# Tuning a nanobody against an antibiotic biosynthesis monooxygenase

The starting design is a nanobody (VHH) modelled against an antibiotic biosynthesis monooxygenase from an unclassified *Herbaspirillum*.

Target sequence: MQKILISYSTRPERADENADLIRDVFDELRKTAPEGLRYMALRAANGQFFHFLQAPEGVEPFAQSEAFASFQWDIRTRLLAPAQRLDVTVVGSYGMTDDDS

Starting nanobody: QVQLQESGGGLEQPGGSLRLSCATSGVTFRNGVKGWYRQAPGKQRELVATFLTERRIKYADFVEGRFTISRDNAKNTVYLQMNGLRPEDTAVYYCHAFFFSFRRGEYYNYWGQGTQVTVSS

Structure prediction before any mutation:
């Protein structure tokens, strides 16, 4: 399992749009239910976004996702600086909650 | 290997029509944003039309309702129907596909060789 943390800040006027595009990704995922993908996206009050993803090694988990491609296609126009991407290891996890959107 | 091949360009009179086709291979359309760009001599390449999703299509403002993008997923082909052609539409038209590799964390932009559209003045 590959585990990735992505973070970035959007231009303030593009934050709601960014969140809406992310919601479209999750709406699509609920329909397609790709095997092995775990994914949480977070929006901070300061305009930062965080994406934590876990996917099988050697797989393109968004290969069937037009919503993810749409989210990614023009993302650079929404960002203040390039997104940071980190390979991570889970040090601990407990009682994760999911907010409905 | 990803390949995009445009066809359907040519010479037209003002007000005429052309239909461009882009056959794709080596990439699935379901992960990609795909559409059309154009480049006139001495100018930067610019968006014409693209599918973002089944329900989201983006057209450049200069299209003004004259062009329609469509696709046939069974044939892995994207089309641009161009009506009401004007001399300023003269350009090389490129098929474009965008793919984000989550596994590699990389953006890929794929371009065809281009097809010339010339609208006489």
């Amino acid at each position: 399992m590959q585990k990735i943390l992505i973070s970035y800040s959007t231009r303030p006027e593009r934050a709601d749009e960014n969140a809406d595009l992310i919601r479209d990704v999750f709406d699509e995922l609920r329909k397609t239910a790709p095997e092995g993908l775990r994914y949480m996206a977070l929006r901070a009050a300061n305009g930062q976004f965080f994406h934590f993803l876990q996917a099988p090694e050697g797989v393109e988990p968004f290969a069937q996702s037009e919503a993810f491609a749409s989210f990614q296609w023009d993302i650079r126009t929404r960002l203040l600086a390039p997104a940071q991407r980190l390979d991570v290891t889970v040090v601990g996890s407990y009682g994760m909650t999911d907010d409905d959107s | 290997q990803v390949q995009l091949q445009e066809s359907g360009g040519g010479l037209e009179q003002p007000g005429g029509s052309l239909r461009l086709s882009c056959a794709t291979s080596g990439v699935t359309f379901r992960n990609g944003v795909k559409g059309w760009y154009r480049q006139a001599p001495g100018k930067q390449r610019e968006l014409v039309a693209t599918f973002l999703t089944e329900r989201r299509i983006k057209y450049a403002d200069f299209v003004e309702g004259r062009f329609t993008i469509s696709r046939d997923n069974a044939k892995n082909t994207v089309y641009l129907q161009m009506n009401g052609l004007r001399p300023e539409d003269t350009a090389v038209y490129y098929c474009h596909a965008f793919f984000f590799s989550f596994r590699r964390g990389e953006y890929y932009n794929y371009w065809g060789q281009g097809t010339q559209v010339t609208v006489s003045s």

Structures and outcomes alike are computed: each verdict comes from scoring a predicted interface, with no experiment behind it. Numbering is sequential along each chain and follows no antibody scheme.

All three binding loops, CDR1 to CDR3, meet the target. Binder V33, T50, L52, K58 and F98 gather around W73 on a target helix. CDR3 follows the target loop at E60, and its F102 lies among target I4, L53, P61 and F62. Binder R56 and R71 form salt bridges with target D24 and E66, respectively.

Each round edits the best design so far, called the reference, and is compared with it.

## Round 1: N31G and F100Y

Binder N31 in CDR1 only grazes target S65, while F100 in CDR3 rests against target F68 and Q72. The edited design ranks far higher and becomes the reference.

G31 forms a backbone hydrogen bond with target A63, and Y100 keeps the same partners. Binder R56 trades target D24 for E17, and binder E54 no longer sits near the like charge of target E66. Glycine may let CDR1 settle closer, but neither edit can be credited alone.

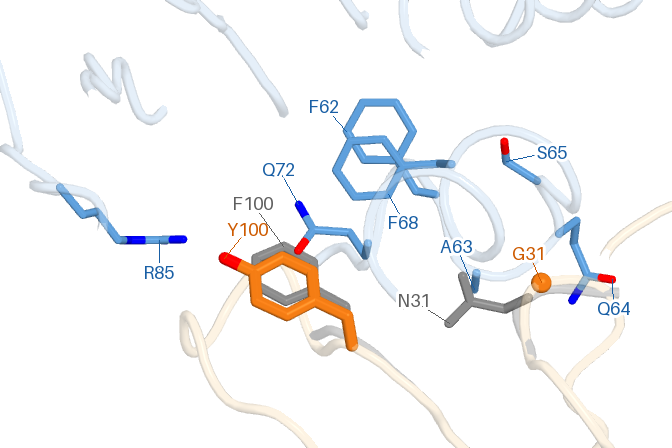
N31G and F100Y near target A63, S65, F68 and Q72, with old side chains gray, new ones orange and target residues blue. Only one of the repeated predictions is pictured each time, with dashes for its possible hydrogen bonds; some don't hold up in repeat predictions, and the text doesn't count them.

## Round 2: K58F

K58 in CDR2 leans on target W73. With phenylalanine there, predicted binding is essentially unchanged, and the reference stays.

F58 finds no lasting partner, which suggests that the lysine contact contributes little.

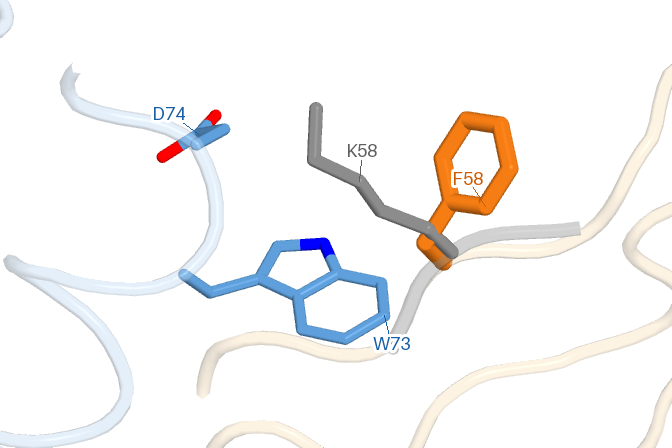
K58F beside target W73 and D74.

## Round 3: L52M and Y100R

L52 in CDR2 touches target S70 and W73, and Y100 touches target F68 and Q72. The variant underperforms in silico and is dropped.

Both new residues keep those partners, and R100 adds a hydrogen bond to target Q72 while binder Y107 loses its own. Two flexible side chains may fit less snugly, though either edit could be responsible.

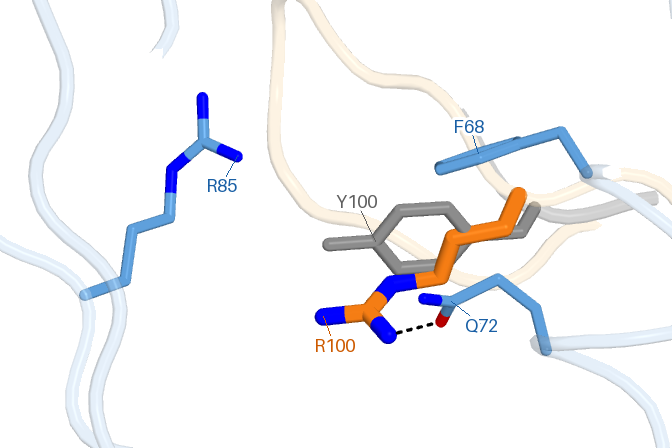
Y100R with target F68, Q72 and R85.

## Round 4: T28N and T53L

T28 in CDR1 brushes target Q64, and T53 in CDR2 sits against target E66. The modelled interaction gets weaker, so neither edit is kept.

N28 only skims target A63. L53 spreads across target D24, E66 and A67, while binder R56 loses its hydrogen bonds to target S70. Leucine may suit this acidic patch poorly despite touching more of it.

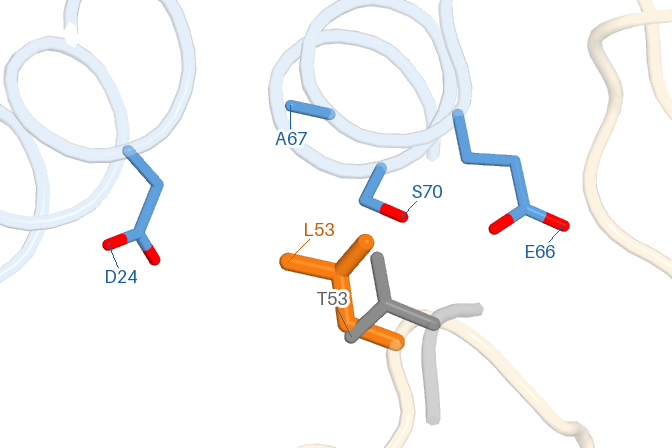
T53L among target D24, E66, A67 and S70.

## Round 5: R30K and G31S

In CDR1, R30 lies against target Q64, and G31 makes its backbone bond to target A63. The pair ranks about level with the reference, which stands.

K30 retains the Q64 contact, and S31 hydrogen-bonds to the backbone of target A63 and S65. Keeping one residue basic and the other small appears to be tolerated.

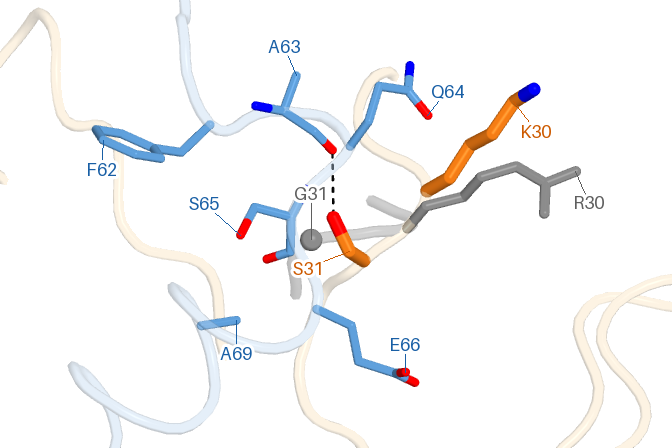
G31S and R30K along target A63, Q64, S65 and E66.

## Round 6: Y100P

Binder Y100 covers target F68 and Q72. Proline makes no appreciable difference to predicted binding, and tyrosine stays.

P100 reaches the same residues plus target A69. A compact ring evidently serves here, so neither aromaticity nor the hydroxyl seems essential.

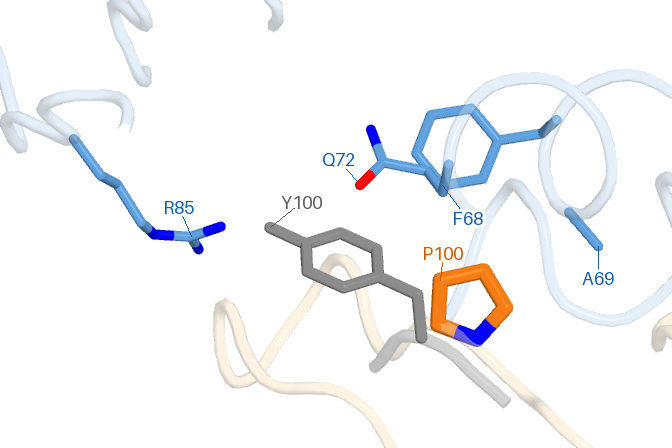
Y100P against target F68, A69 and Q72.

## Round 7: T50L and F102Y

Binder T50 touches target W73. F102 nestles among target I4, L53, P61 and F62, its backbone bonded to target E60 and R85. The result is inferior by the score and is set aside.

L50 still meets W73, although binder K58 no longer does. Y102 keeps the old contacts and adds target A55. Placing a hydroxyl in a hydrophobic pocket may be costly, but T50L could also contribute.

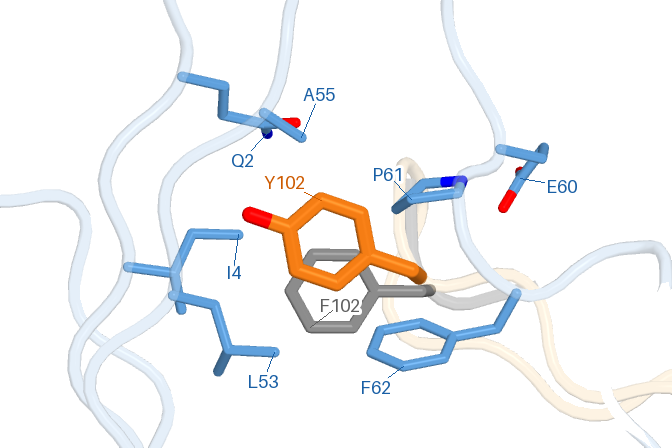
F102Y among target I4, L53, A55, P61 and F62.

## Round 8: T28P

Binder T28 has only a glancing contact with target Q64. Predicted binding is improved, and the proline variant becomes the reference.

P28 rests against target A63. This single edit earns the credit, probably through nonpolar contact with the alanine or a stiffer CDR1.

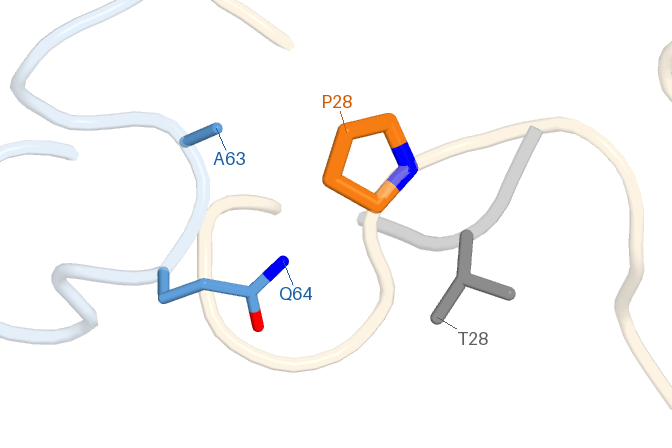
T28P next to target A63 and Q64.

## Round 9: R30Y

Binder R30 touches target Q64 and now shares a backbone hydrogen bond with target E66. The tyrosine variant ranks lower and is discarded.

Y30 keeps Q64 but loses the backbone bond, and binder R56 loses its links to target E17 and S70. Since lysine is tolerated in round 5, a flexible, positive side chain may suit the neighbourhood of E66.

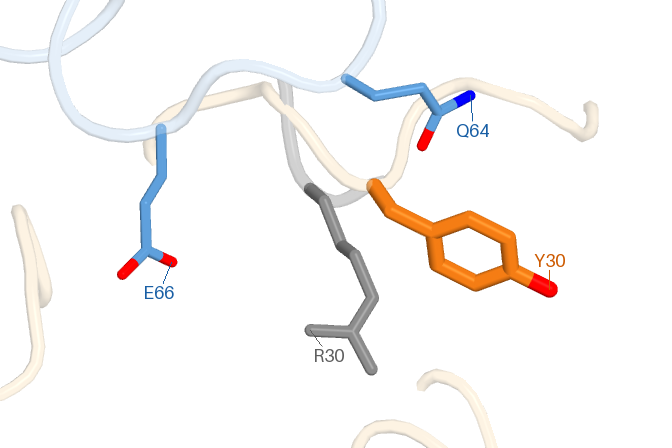
R30Y near target Q64 and E66.

## Round 10: G31E and T53S

Binder G31 bonds to the backbone of target A63, and T53 contacts target E66. The modelled interaction gets much weaker, and the reference is retained.

Both new residues touch E66, and the A63 bond disappears. Binder R55 loses its salt bridge to target D24, and R56 switches from target E17 to D24. Repulsion between binder E31 and target E66 is a plausible cause, though T53S is not tested separately.

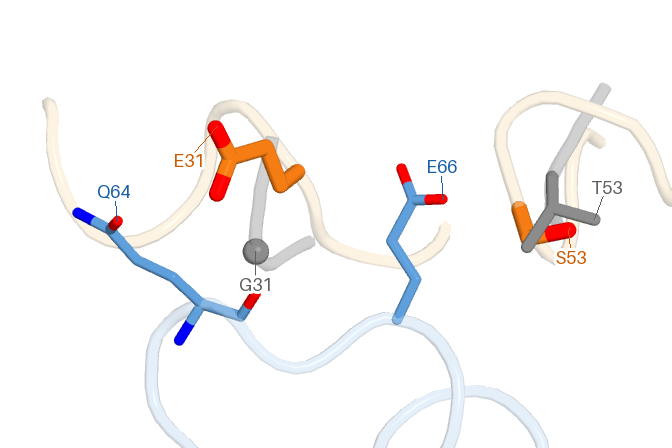
G31E and T53S near target Q64 and E66, with the old binder laid onto the new pose.

## Round 11: S101M and F102Y

Binder S101 hydrogen-bonds to target E60, and F102 fills its pocket, which now includes target F68. This combination underperforms in silico and goes no further.

M101 touches E60 but cannot replace the hydrogen bond, and Y102 loses F68. Either loss could explain the decline.

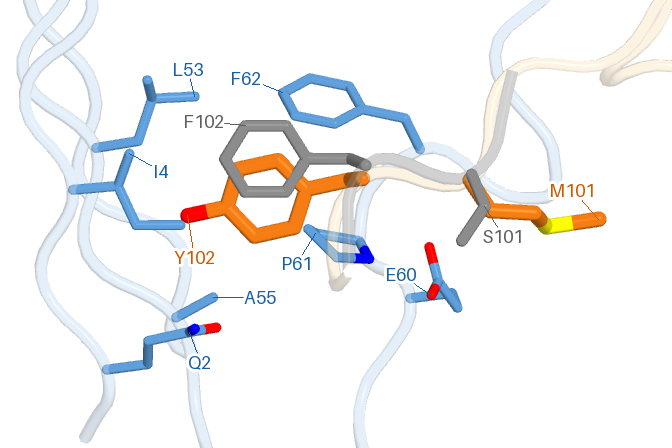
F102Y and S101M with target I4, L53, E60, P61 and F62.

## Round 12: V33T and F102P

V33 in CDR1 meets target A69 and W73, while binder F102 occupies the pocket. Predicted binding is sharply reduced, and both edits are abandoned.

T33 keeps its partners. P102 still touches target F62 and F68 but loses I4, L53 and P61. Proline has no backbone NH to donate, and the bonds from binder positions 102 and 103 to target E60 vanish. This makes F102P the likelier cause.

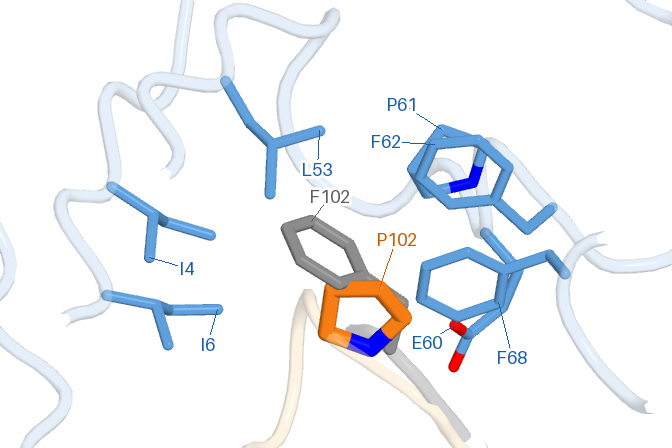
F102P at the pocket of target I4, L53, P61, F62 and F68, beside E60.

## Round 13: F98W and G105E

In CDR3, F98 lies against target Q72 and W73, and G105 scarcely reaches target R85. The new design is superior by the score and takes over as the reference.

W98 extends to target A69, and E105 forms a salt bridge with R85. Binder F102 gains target I6 and R85, although G31 loses its bond to target A63. Broader aromatic coverage and charge pairing may both help, but their shares cannot be separated.

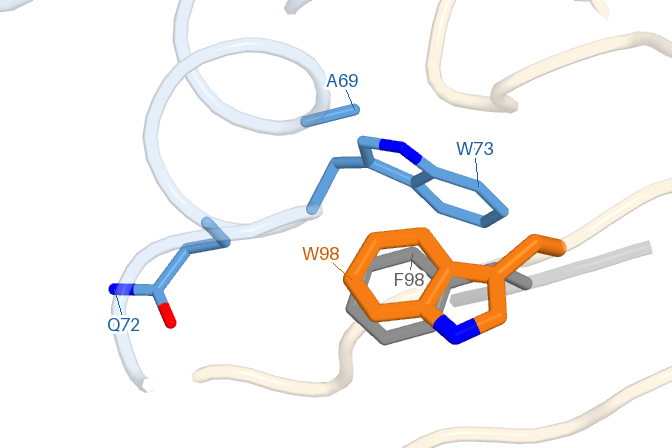
F98W against target A69, Q72 and W73.

## Round 14: P28Y

Binder P28 rests on target A63. Tyrosine leaves predicted binding about where it was, so proline remains.

Y28 also contacts A63, and binder G31 regains its backbone bond there. Contact with the alanine may therefore matter more than proline's rigidity.

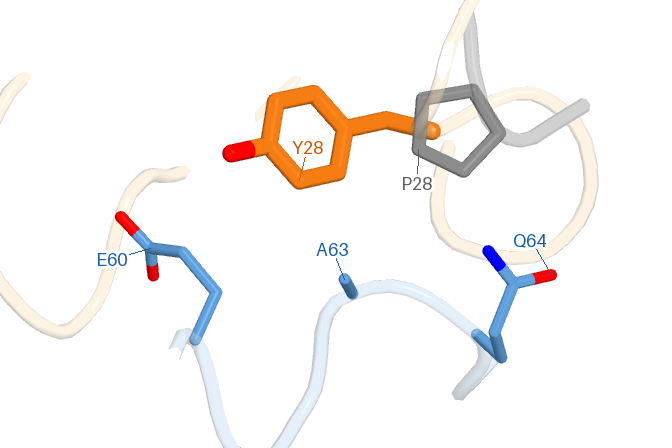
P28Y near target E60, A63 and Q64.

## Round 15: G31P and Y107L

Binder G31 hovers near target A63 to E66 and A69, and Y107 in CDR3 brushes target R76. The variant ranks far lower and is rejected.

P31 presses against target Q64, S65 and E66, while L107 holds no consistent contact. Binder R30 loses its backbone bond, and V33 parts from target A69 and W73. Proline probably distorts CDR1, though Y107L may add to the cost.

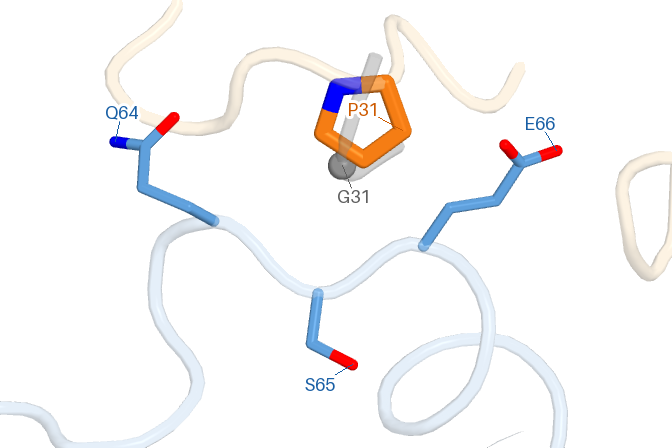
G31P along target Q64, S65 and E66, with the old binder laid onto the new pose.

## Round 16: Y100F and F102Y

Binder Y100 touches target F68 and Q72, and F102 sits in its pocket. Moving the hydroxyl between them weakens the modelled interaction, so the reference holds.

F100 keeps both partners. Y102 retains its backbone bonds but no longer lies against target I6, F68 or R85. Every design with Y102 has ranked lower, which casts suspicion on it, although it always has a companion edit.

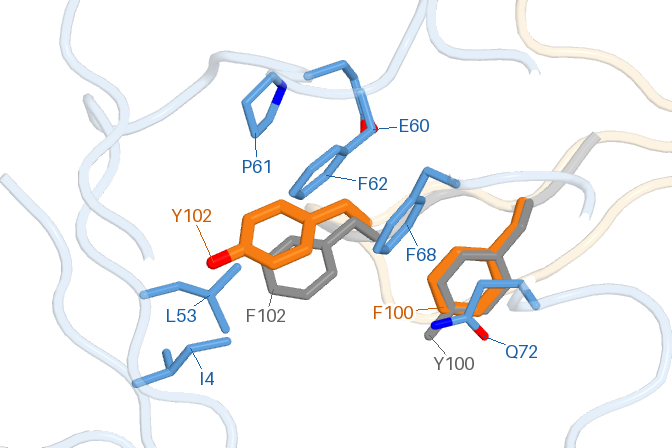
F102Y and Y100F with target I4, L53, F62, F68 and Q72.

## Round 17: R56N and F102L

R56 in CDR2 forms salt bridges with target E17 and D74, hydrogen-bonds to S70 and touches L21. Binder F102 spans the pocket. The edited design is far inferior by the score and is not kept.

N56 merely grazes S70. L102 preserves the backbone bonds, but its side chain reaches only target P61 and F62. Lost charge pairing and an underfilled pocket probably both contribute.

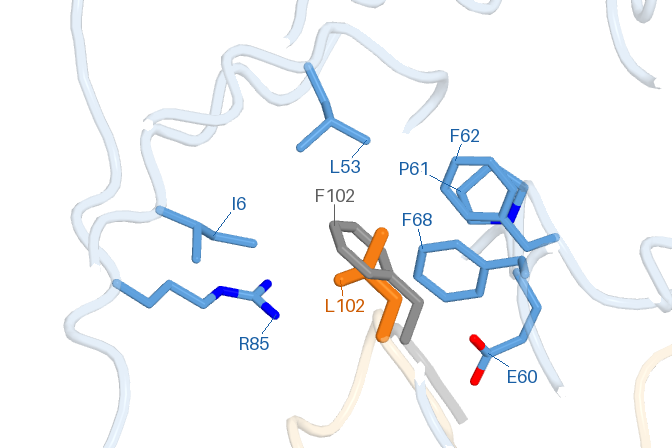
L102, from the edit F102L, near target I6, L53, P61, F62 and F68.

## Round 18: L52M and F102R

Binder L52 contacts target S70 and W73, and F102 reaches the target strands at I4, I6 and L53. Predicted binding falls steeply, leaving the reference in place.

M52 keeps its partners, whereas R102 loses target I4, L53 and R85. A positive charge likely suits this nonpolar pocket poorly, though L52M also accompanies the decline in round 3.

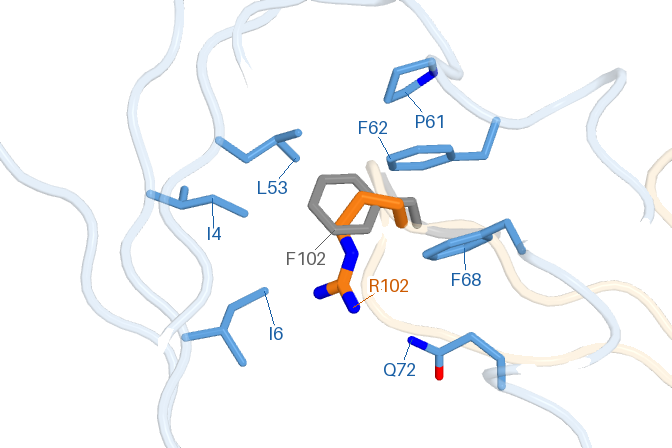
F102R among target I4, I6, L53, P61, F62 and F68.

## Round 19: G31V and Y100W

Binder G31 lies lightly along the target loop around Q64, and Y100 meets target F68 and Q72. The variant ranks lower and is not adopted.

V31 contacts target A63, Q64 and S65, while binder R30 loses its backbone bond to target E66. Branched valine may crowd the loop. W100 keeps the same partners, so the contacts leave its role unexplained.

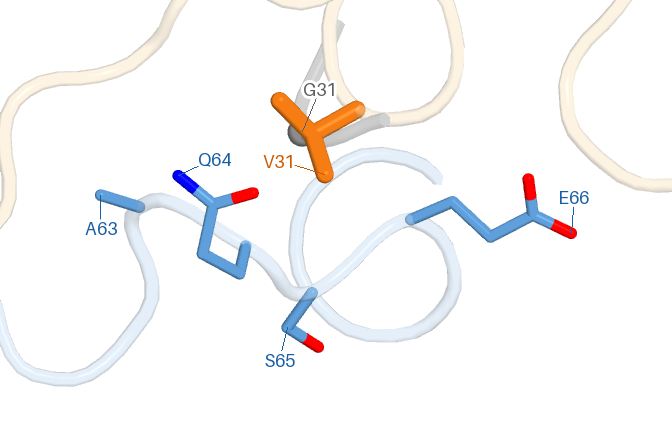
G31V beside target A63, Q64, S65 and E66.

## The final design

The best design is that of round 13, carrying T28P, N31G, F98W, F100Y and G105E. It ranks far higher than the start, and its interface is predicted with confidence.

Final nanobody: QVQLQESGGGLEQPGGSLRLSCATSGVPFRGGVKGWYRQAPGKQRELVATFLTERRIKYADFVEGRFTISRDNAKNTVYLQMNGLRPEDTAVYYCHAWFYSFRREEYYNYWGQGTQVTVSS

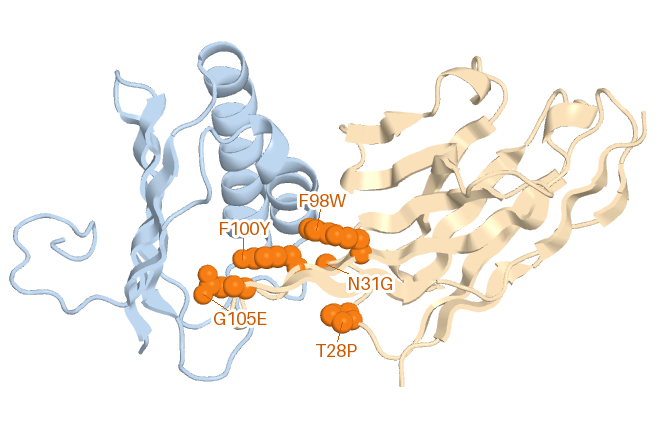
The whole final complex, with the target pale blue, the binder pale orange and side chains that differ from the start as orange spheres.

## What this target wants from a binder

The predictions favor phenylalanine at binder position 102, filling the pocket of target I4, I6, L53, P61, F62 and F68 while its backbone bonds to E60 and R85. Designs with tyrosine there rank lower, and those with leucine, proline or arginine far lower, always alongside another edit.

On the target helix around A69, Q72 and W73, the favored design uses binder W98, V33 and L52. Position 100 accepts tyrosine or proline, and the contact from K58 appears dispensable.

The target loop from A63 to S65 seems to prefer glycine or serine at binder position 31, a basic residue at 30, and proline or tyrosine at 28. The predictions caution against tyrosine at 30 and, less directly, against glutamate, proline or valine at 31.

Around these sites, the favored design matches polar partners: binder R56 with target E17 and D74, R55 with D24, K34 and R71 with E66, S101 with E60, and E105 with R85. Added contact alone is a poor guide, since several variants touch more target residues yet rank lower.